User: What surface of bacterial shikimate dehydrogenase (NADP(+)) does this 91-residue minibinder cover?

Target: MQEISGKTRVVGVFGWPIEHSLSPTMHNAAFAVLGLSWVYVPFPVPPDGLQKALTALPALGVVGVNLTIPHKERAVEHMHRLTPIAEAIGAVNTVHCLPEGLLGDNTDGDGFFRPLQERRYDVYGKNVLLVGAGGAARAVAYTLVQKGIKQLTIANRTLERAEHLADWVRVYGSTVEKVEAISLRDRRRLQVAMEEANLLVNSTSVGMYPHSDEMPPVPPEWLQPNCLVYDLVYNPIETCLLRAARQQGCATLDGVQMLVWQGAIAFERWVGQSPPVATMEAAVRGKLQKT

Starting binder: MEDIDFSGIDPDYLAFAGSIFSREGEEALFLRQLAFMKKYDEEALQEMLREFRREYERTGDPERAIRLFRRLFRRADFRIFYSDDDRRRRR

Modelled complex:
Amino acid sequence: MQEISGKTRVVGVFGWPIEHSLSPTMHNAAFAVLGLSWVYVPFPVPPDGLQKALTALPALGVVGVNLTIPHKERAVEHMHRLTPIAEAIGAVNTVHCLPEGLLGDNTDGDGFFRPLQERRYDVYGKNVLLVGAGGAARAVAYTLVQKGIKQLTIANRTLERAEHLADWVRVYGSTVEKVEAISLRDRRRLQVAMEEANLLVNSTSVGMYPHSDEMPPVPPEWLQPNCLVYDLVYNPIETCLLRAARQQGCATLDGVQMLVWQGAIAFERWVGQSPPVATMEAAVRGKLQKT
Amino acid sequence: MEDIDFSGIDPDYLAFAGSIFSREGEEALFLRQLAFMKKYDEEALQEMLREFRREYERTGDPERAIRLFRRLFRRADFRIFYSDDDRRRRR
């Protein structure tokens, strides 16, 4: 643990609950390896305390905070300014305290995409199957349609939610040839989407601890070996979906990748230095393996 | 985009949009936002267009009217995205 002094710079995370957040682990490891007098603090901010907590940040000299469930959407109205991506998505996961006020940003989209770039995976002209229609799916869909994918299929248990997200994506993503919504219960359309997919993304919480024995209702035998399977669940690191995908010959990405990169991008914004991504990743993976 | 249904929208708003959106893609975004709101909550759309017109009439400033419209769209989209059913279940 770094020594706290009058020179210590403070960042943190607001969430409810917050005790299981891995963000303090990765950011404090980054500060330690770079020798920075910074600390990252978890703040258990309840929903009705959000405005008060945000208003206090400048007075306390806090450099910025991340926001997680349930604060991302409601924080938008409390920002002095929004980055274009935070404005479009309608959710803030990163706050930077500037002299003119709070700047709200969203690093989930770029955090999702950066691991693909690091693998040199080219999404241009690709068919993507996105499972889920929640907030994570929104960030993923927005980001992918900016990057020249050929087709986006959104699959969700509730068709109406997938249709809503598809329509929303079409507002912002004019370069994609086709955006389509299907129900996970429509087995024929799901099979076609899976067999055509170059990239399958699980943006749902299905498979997350403590229900680690579950996976999304996407039959693995419909996966083609050329499909990259990217599961945003990071606990456990190896989900049932990822194991099944490997058994079908697919390459995989785990959810630790997005977790680390969304944090690394926020780190760079606050600190102004290149984040030590390998250190941050090792700290998160080490923490998950101990529990 | 070619399938956007503008029926029930005052043609003066479409002409106004054409007169104030000179940057690449801005008018197209506005029109897609109109189409989205018409599909999901036409009553809210009509109120948003009235507020948009009122802000322009009050200020003479197209940029302020555009910013107001975009803010109203975000609020409506948030409400639509997090449906009344979800809020009702939490009460």
């Amino acid at each position: 643990m770094q020594e706290i002094s009058g020179k210590t710079r403070v960042v943190g995370v607001f969430g409810w609950p917050i005790e299981h957040s891995l963000s303090p682990t990765m950011h404090n490891a980054a500060f330690a390896v770079l020798g920075l007098s910074w600390v990252y603090v978890p703040f258990p901010v309840p929903p009705d305390g959000l405005q008060k907590a945000l208003t206090a940040l400048p007075a306390l000299g806090v450099v910025g905070v991340n926001l997680t469930i349930p604060h991302k959407e409601r924080a938008v109205e409390h920002m002095h300014r929004l980055t274009p991506i935070a404005e479009a998505i309608g959710a803030v996961n990163t706050v930077h305290c500037l002299p003119e006020g709070l700047l709200g940003d969203n690093t989930d989209g770029d955090g999702f995409f950066r691991p693909l770039q690091e693998r040199r995976y080219d999404v241009y002209g690709k068919n993507v199957l996105l499972v889920g229609a929640g907030g994570a799916a929104r960030a993923v869909a927005y980001t992918l349609v900016q990057k020249g994918i050929k087709q986006l299929t959104i699959a969700n248990r509730t068709l109406e939610r997938a249709e809503h997200l598809a329509d929303w994506v079409r507002v912002y993503g004019s370069t994609v040839e086709k955006v389509e919504a299907i129900s996970l219960r429509d087995r024929r359309r799901l099979q076609v989407a899976m067999e055509e997919a170059n990239l399958l993304v699980n943006s749902t919480s299905v498979g997350m601890y403590p229900h680690s024995d579950e996976m999304p209702p996407v039959p693995p035998e419909w996966l083609q070996p050329n499909c990259l399977v990217y599961d945003l669940v990071y606990n456990p690191i190896e989900t049932c979906l990822l194991r099944a995908a490997r058994q079908q010959g697919c390459a995989t990405l785990d959810g630790v990748q997005m977790l680390v990169w969304q944090g690394a991008i926020a780190f760079e914004r606050w600190v102004g230095q290149s984040p030590p991504v390998a250190t941050m990743e090792a700290a998160v993976r080490g923490k998950l393996q101990k529990t | 985009m070619e399938d956007i249904d503008f029926s029930g929208i005052d043609p003066d708003y479409l002409a106004f949009a054409g007169s104030i959106f000179s940057r690449e893609g801005e008018e197209a975004l506005f029109l897609r936002q109109l189409a989205f709101m018409k599909k999901y909550d036409e009553e809210a759309l009509q109120e948003m267009l009235r507020e948009f017109r009122r802000e322009y009439e009050r200020t003479g400033d197209p940029e302020r009217a555009i910013r107001l419209f975009r803010r109203l769209f975000r609020r409506a989209d948030f409400r639509i995205f997090y449906s009344d059913d979800d809020r009702r279940r939490r009460r």

Model: A mostly helical patch, including the target's Glu73, Glu87, Arg138 and the stretch from Arg161 to Tyr172. The binder meets it mainly with its second and fourth helices. All structures and binding changes here are computed predictions, not observations.

User: True or false: with leucine 29 to arginine, the binder is predicted to bind less well.

Model: False; predicted binding improves, and this mutant becomes the parent sequence. Both side chains rest against the target's Tyr172 from the second helix. Arginine can pair favorably with an aromatic ring, but the contacts alone don't explain the gain.

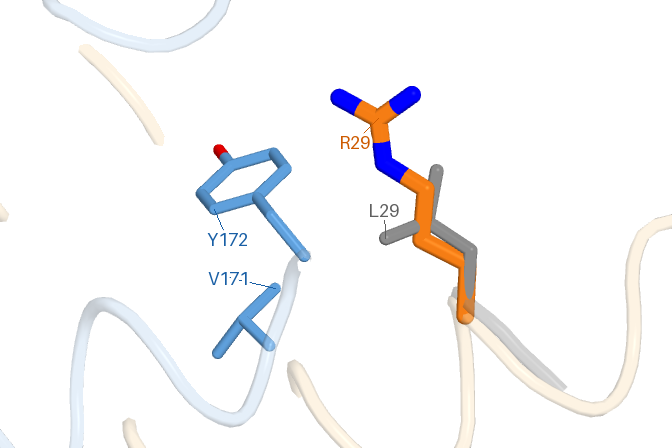
Leucine 29 to arginine near Val171 and Tyr172, with the old side chain gray, the new one orange and target residues blue. These views use one predicted model apiece and draw its polar contacts as dashes; a bond that most other predictions lack is treated as absent in the text.

User: Would I regret ordering tyrosine 40 to serine?

Model: Probably; predicted binding is far worse, with no reliable pose. The binder's Tyr40 lies against the target's His164 and Asp167 and hydrogen-bonds to the latter. Serine keeps a hydroxyl but is presumably too short to reach.

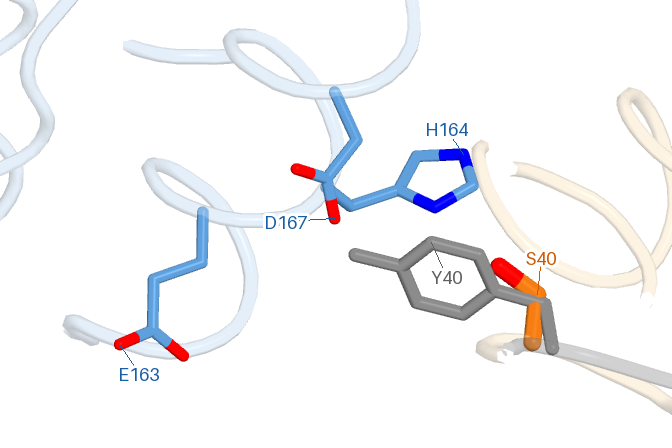
Tyrosine 40 to serine, with the target's Glu163, His164 and Asp167.

User: True or false: relative to the parent sequence, phenylalanine 73 to threonine would favor binding.

Model: False; it is predicted to disfavor binding strongly. The fourth-helix ring touches the target's Val171, while the mutant has no trustworthy placement. Small, polar threonine may leave a gap at the interface or within the binder.

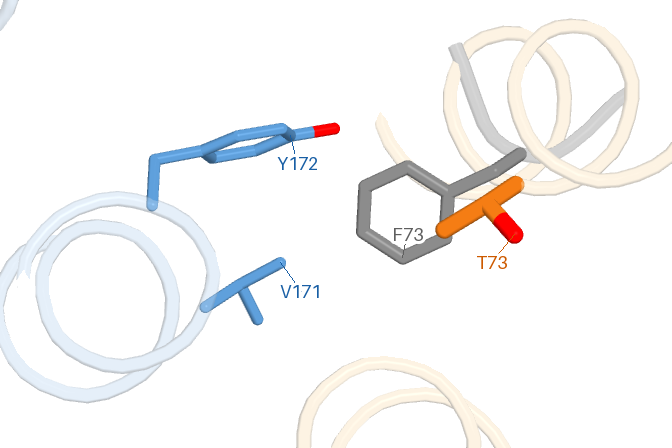
Phenylalanine 73 to threonine, with the target's Val171 and Tyr172.

User: Is the phenylalanine 36 to leucine mutant a tighter or a looser binder?

Model: Looser, in the prediction. The binder's Phe36 spans the target's His164, Asp167, Trp168 and Val171, whereas leucine reaches only Asp167 and Trp168. The ring's breadth seems to matter, although contacts also shift elsewhere.

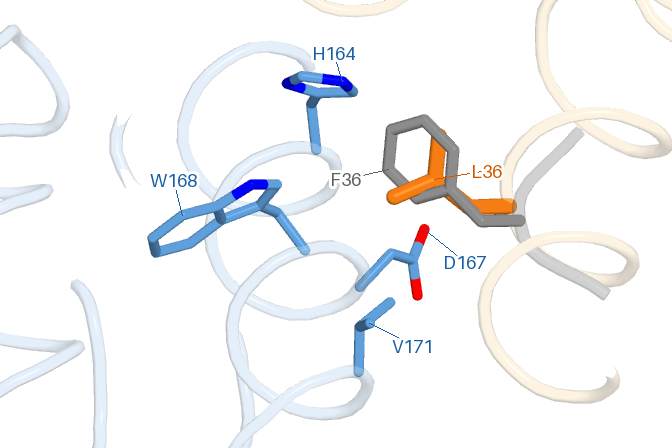
Phenylalanine 36 to leucine, with the target's His164, Asp167, Trp168 and Val171.

User: True or false: with arginine 32 to lysine, tyrosine 40 to methionine and arginine 70 to histidine, binding falls below that of the parent sequence.

Model: True; predicted binding is much weaker, and the pose is uncertain. In the parent sequence, Arg32 hydrogen-bonds to the target's backbone at Arg170 and Val171, Tyr40 bonds to its Asp167, and Arg70 only grazes its Glu87. Losing the first two interactions could hurt, but no single replacement can be blamed.

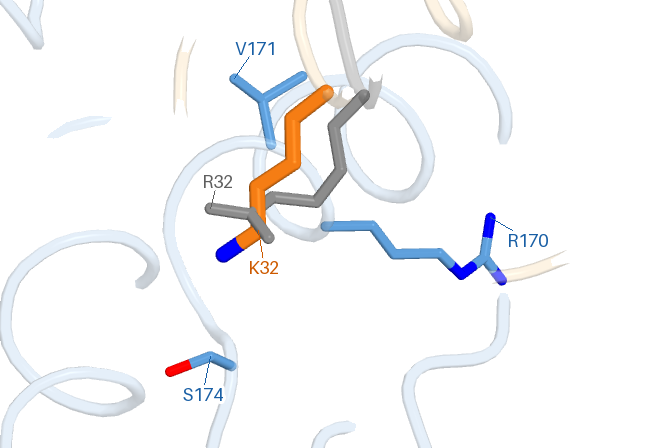
Arginine 32 to lysine, with the target's Arg170, Val171 and Ser174.

User: Is phenylalanine 78 to asparagine an order I'd regret?

Model: No, predicted binding improves, and the replacement is carried forward. The fourth-helix ring lay against the target's Glu73; asparagine instead hydrogen-bonds to the backbone of its Gly90. The binder's Arg74 and Arg75 also gain salt bridges to the target's Glu77, while its Tyr82 loses a hydrogen bond to Glu73. A small amide probably suits this exposed loop backbone better.

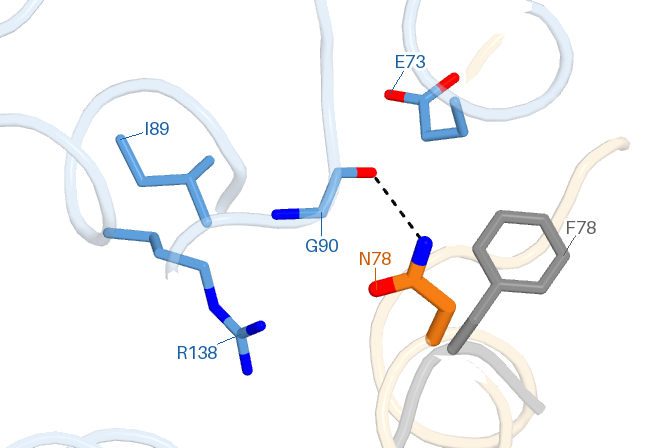
Phenylalanine 78 to asparagine, with the target's Glu73, Ile89, Gly90 and Arg138.

User: True or false: serine 7 to glutamate, aspartate 77 to alanine and phenylalanine 81 to leucine would together favor binding.

Model: True, as predicted, and all three join the parent sequence. Binder position 7 has no lasting target contact either way. Ala77 gives up a salt bridge to the target's Arg138 and a hydrogen bond to its His164. Leu81 leaves the target's Ala133 to Gly135 and loses a backbone bond to Arg161, but keeps Arg138 and His164 and adds Trp168. Better nonpolar fit may outweigh the losses, though the replacements can't be credited separately.

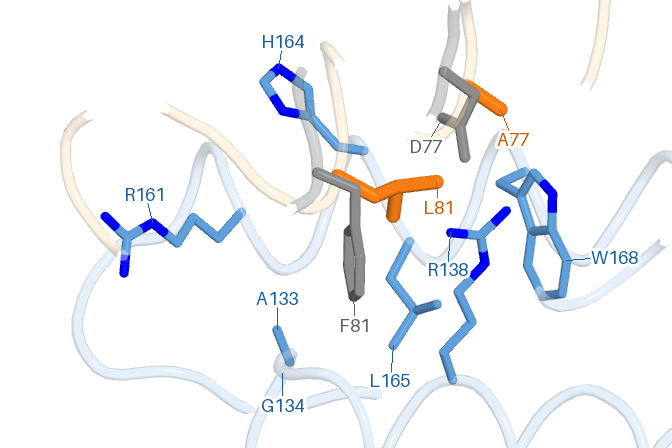
Phenylalanine 81 to leucine and aspartate 77 to alanine, with target residues including Arg138, His164 and Trp168.

User: Tighter or looser with aspartate 3 to glycine, proline 62 to alanine and tyrosine 82 to lysine?

Model: Neither; predicted affinity roughly matches the parent sequence, which stays. Binder positions 3 and 62 make no persistent target contact. In a loop, Lys82 still touches the target's Glu73 but loses tyrosine's hydrogen bonds to Arg138 and the Ile89 backbone. Those bonds appear dispensable, at least in this combination.

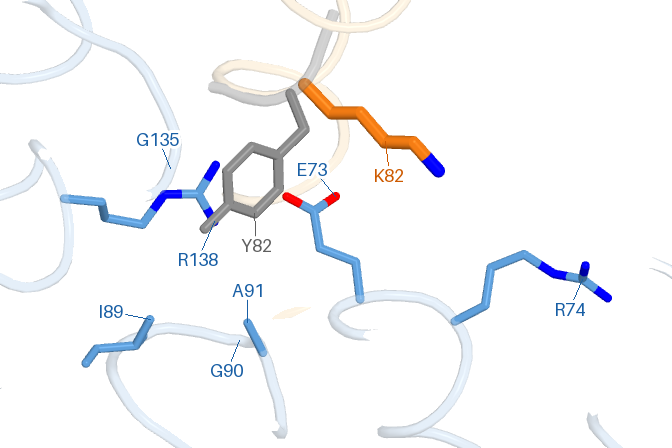
Tyrosine 82 to lysine, with target residues including Glu73, Ile89 and Arg138.

User: True or false: with aspartate 85 to histidine, the binder no longer binds as well.

Model: False; it is expected to bind about as well. The fifth-helix aspartate has no stable contact, and histidine merely brushes the target's Pro70 and Glu73. The binder's Asp86 loses its salt bridge to the target's Arg161 at no evident cost.

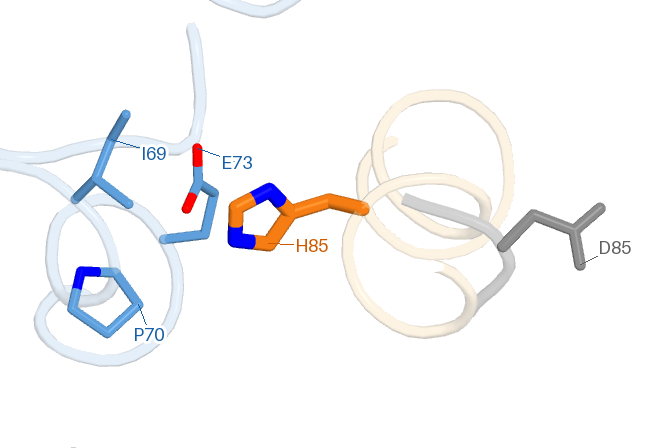
Aspartate 85 to histidine, with the old binder laid onto the new pose beside the target's Ile69, Pro70 and Glu73.

User: Would I regret lysine 39 to arginine?

Model: Not really; predicted binding is essentially unchanged. Either positive side chain forms a salt bridge from the second helix to the target's Asp167.

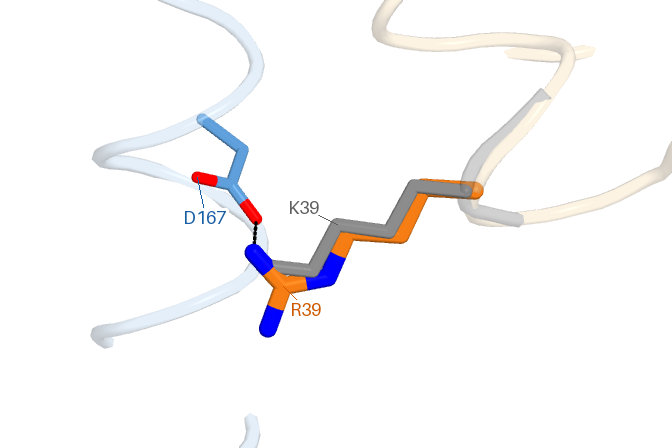
Lysine 39 to arginine, with the target's Asp167.

User: True or false: glutamine 33 to methionine would favor binding.

Model: False; predicted binding is about the same. Both residues only skim the target's Val171 from the second helix, so a more hydrophobic side chain apparently gains little.

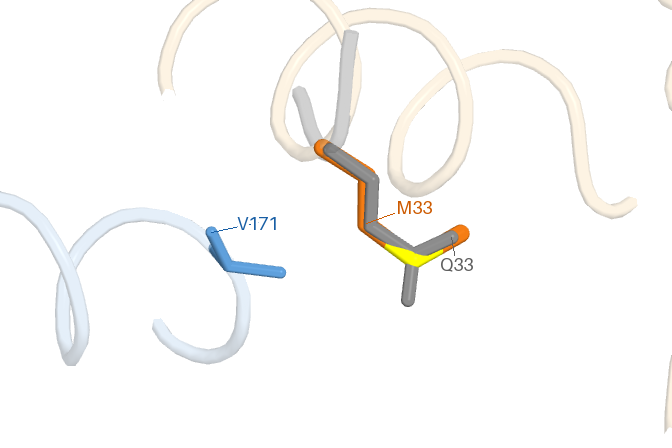
Glutamine 33 to methionine, with the target's Val171.

User: Is the tyrosine 40 to tryptophan mutant tighter or looser?

Model: Neither, by prediction. Tryptophan preserves the packing against the target's His164 and the hydrogen bond to Asp167, and extends to Glu160 and Glu163 without clear benefit. Given the serine result, a large ring that donates a hydrogen bond seems to be what fits.

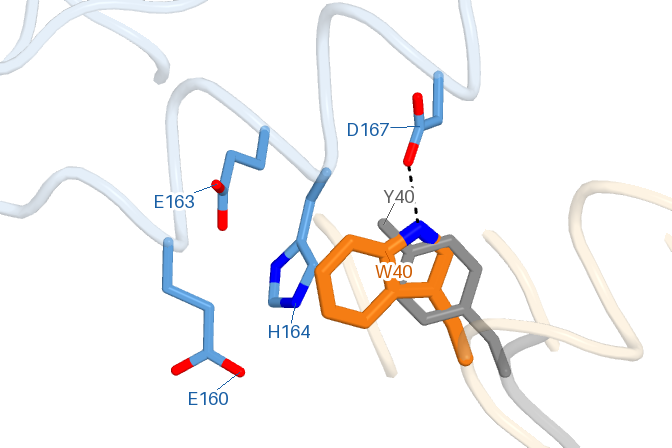
Tyrosine 40 to tryptophan, with the target's Glu160, Glu163, His164 and Asp167.

User: True or false: glutamine 33 to glutamate leaves the binder weaker than the parent sequence.

Model: False; modelled binding holds about level. Glutamate also just grazes the target's Val171, and its charge is probably accommodated by solvent.

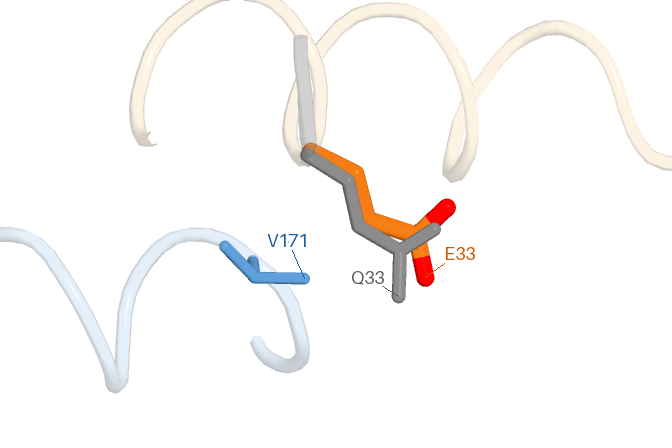
Glutamine 33 to glutamate, with the target's Val171.

User: Would I regret ordering arginine 74 to lysine?

Model: Probably; predicted binding drops sharply. From the fourth helix, Arg74 forms salt bridges with the target's Glu77 and Glu87. Lysine still lies against the target's Val76 and Gly90 but loses both bridges. Charge alone seems insufficient; arginine's longer reach and forked tip likely let it engage both acids.

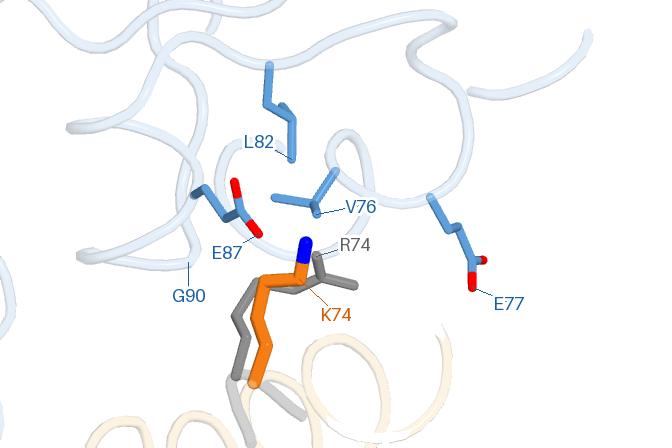
Arginine 74 to lysine, with the target's Val76, Glu77, Leu82, Glu87 and Gly90.

User: True or false: glutamine 33 to isoleucine would favor binding.

Model: False; the prediction hardly moves. Isoleucine sits more firmly against the target's Val171 than glutamine does, but this peripheral contact seems to count for little.

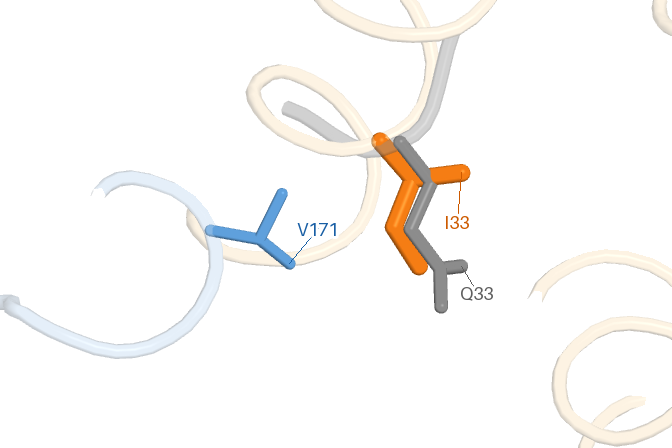
Glutamine 33 to isoleucine, with the target's Val171.

User: Tighter or looser with arginine 89 to serine?

Model: Neither; computed affinity is similar. Serine removes a positive charge near the target's Arg161 and makes no regular contact itself. Any repulsion from the binder's tail is presumably mild.

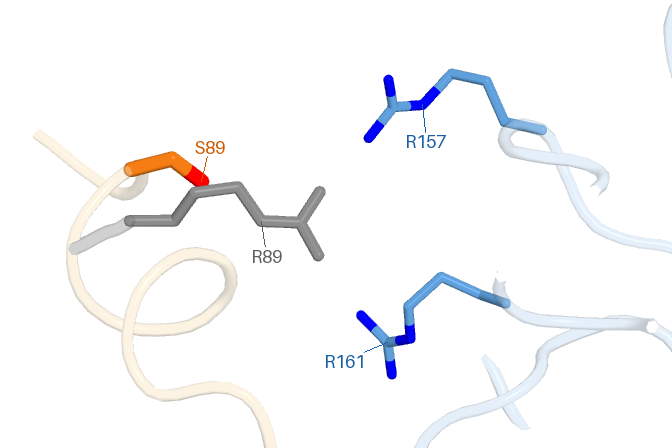
Arginine 89 to serine, with the target's Arg157 and Arg161.

User: True or false: with isoleucine 4 to phenylalanine, phenylalanine 73 to tyrosine and aspartate 86 to proline, the binder binds less well.

Model: True, it is predicted to bind less well. Binder position 4 stays without a steady contact. Tyr73 only brushes the target's Trp168 and Val171, where phenylalanine packed closely, and Pro86 loses the salt bridge to its Arg161. Other mutants shed that bridge harmlessly, so the added hydroxyl is a suspect, but proline could also disturb the fifth helix.

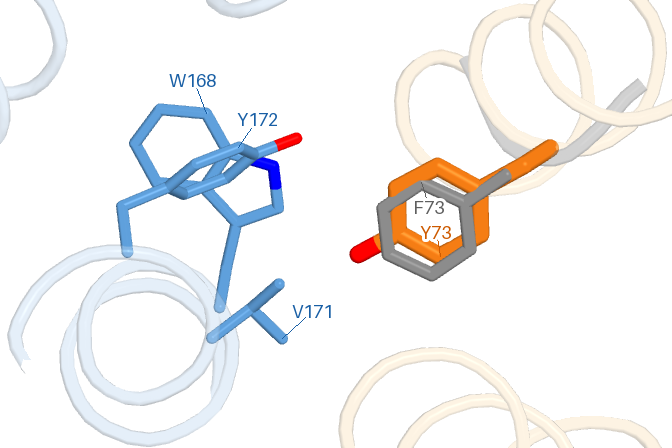
Phenylalanine 73 to tyrosine, with the target's Trp168, Val171 and Tyr172.

User: Which design comes out best overall?

Model: The one carrying serine 7 to glutamate, leucine 29 to arginine, aspartate 77 to alanine, phenylalanine 78 to asparagine and phenylalanine 81 to leucine. It is predicted to bind far better than the start, with a confidently modelled interface.

Final binder: MEDIDFEGIDPDYLAFAGSIFSREGEEARFLRQLAFMKKYDEEALQEMLREFRREYERTGDPERAIRLFRRLFRRAANRILYSDDDRRRRR

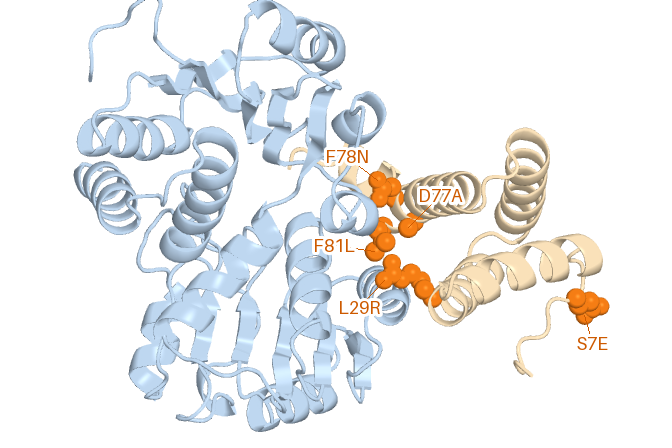
The final complex, with the target pale blue, the binder pale orange and side chains that differ from the start as orange spheres.

User: So what does this target want from a binder?

Model: The predictions favor phenylalanines at binder positions 36 and 73 against the target's Trp168 region, and tyrosine or tryptophan at 40 bonding to its Asp167. They favor arginine at 74 between the target's Glu77 and Glu87, asparagine at 78 by its Gly90 backbone, and arginine at 29 beside its Tyr172. Ala77 and Leu81 are favored as part of a combination with Glu7.

Binder position 39 accepts lysine or arginine, and 33, 85 and 89 appear tolerant. The predictions argue against shrinking the rings at 36, 40 or 73, and against treating lysine as a stand-in for Arg74.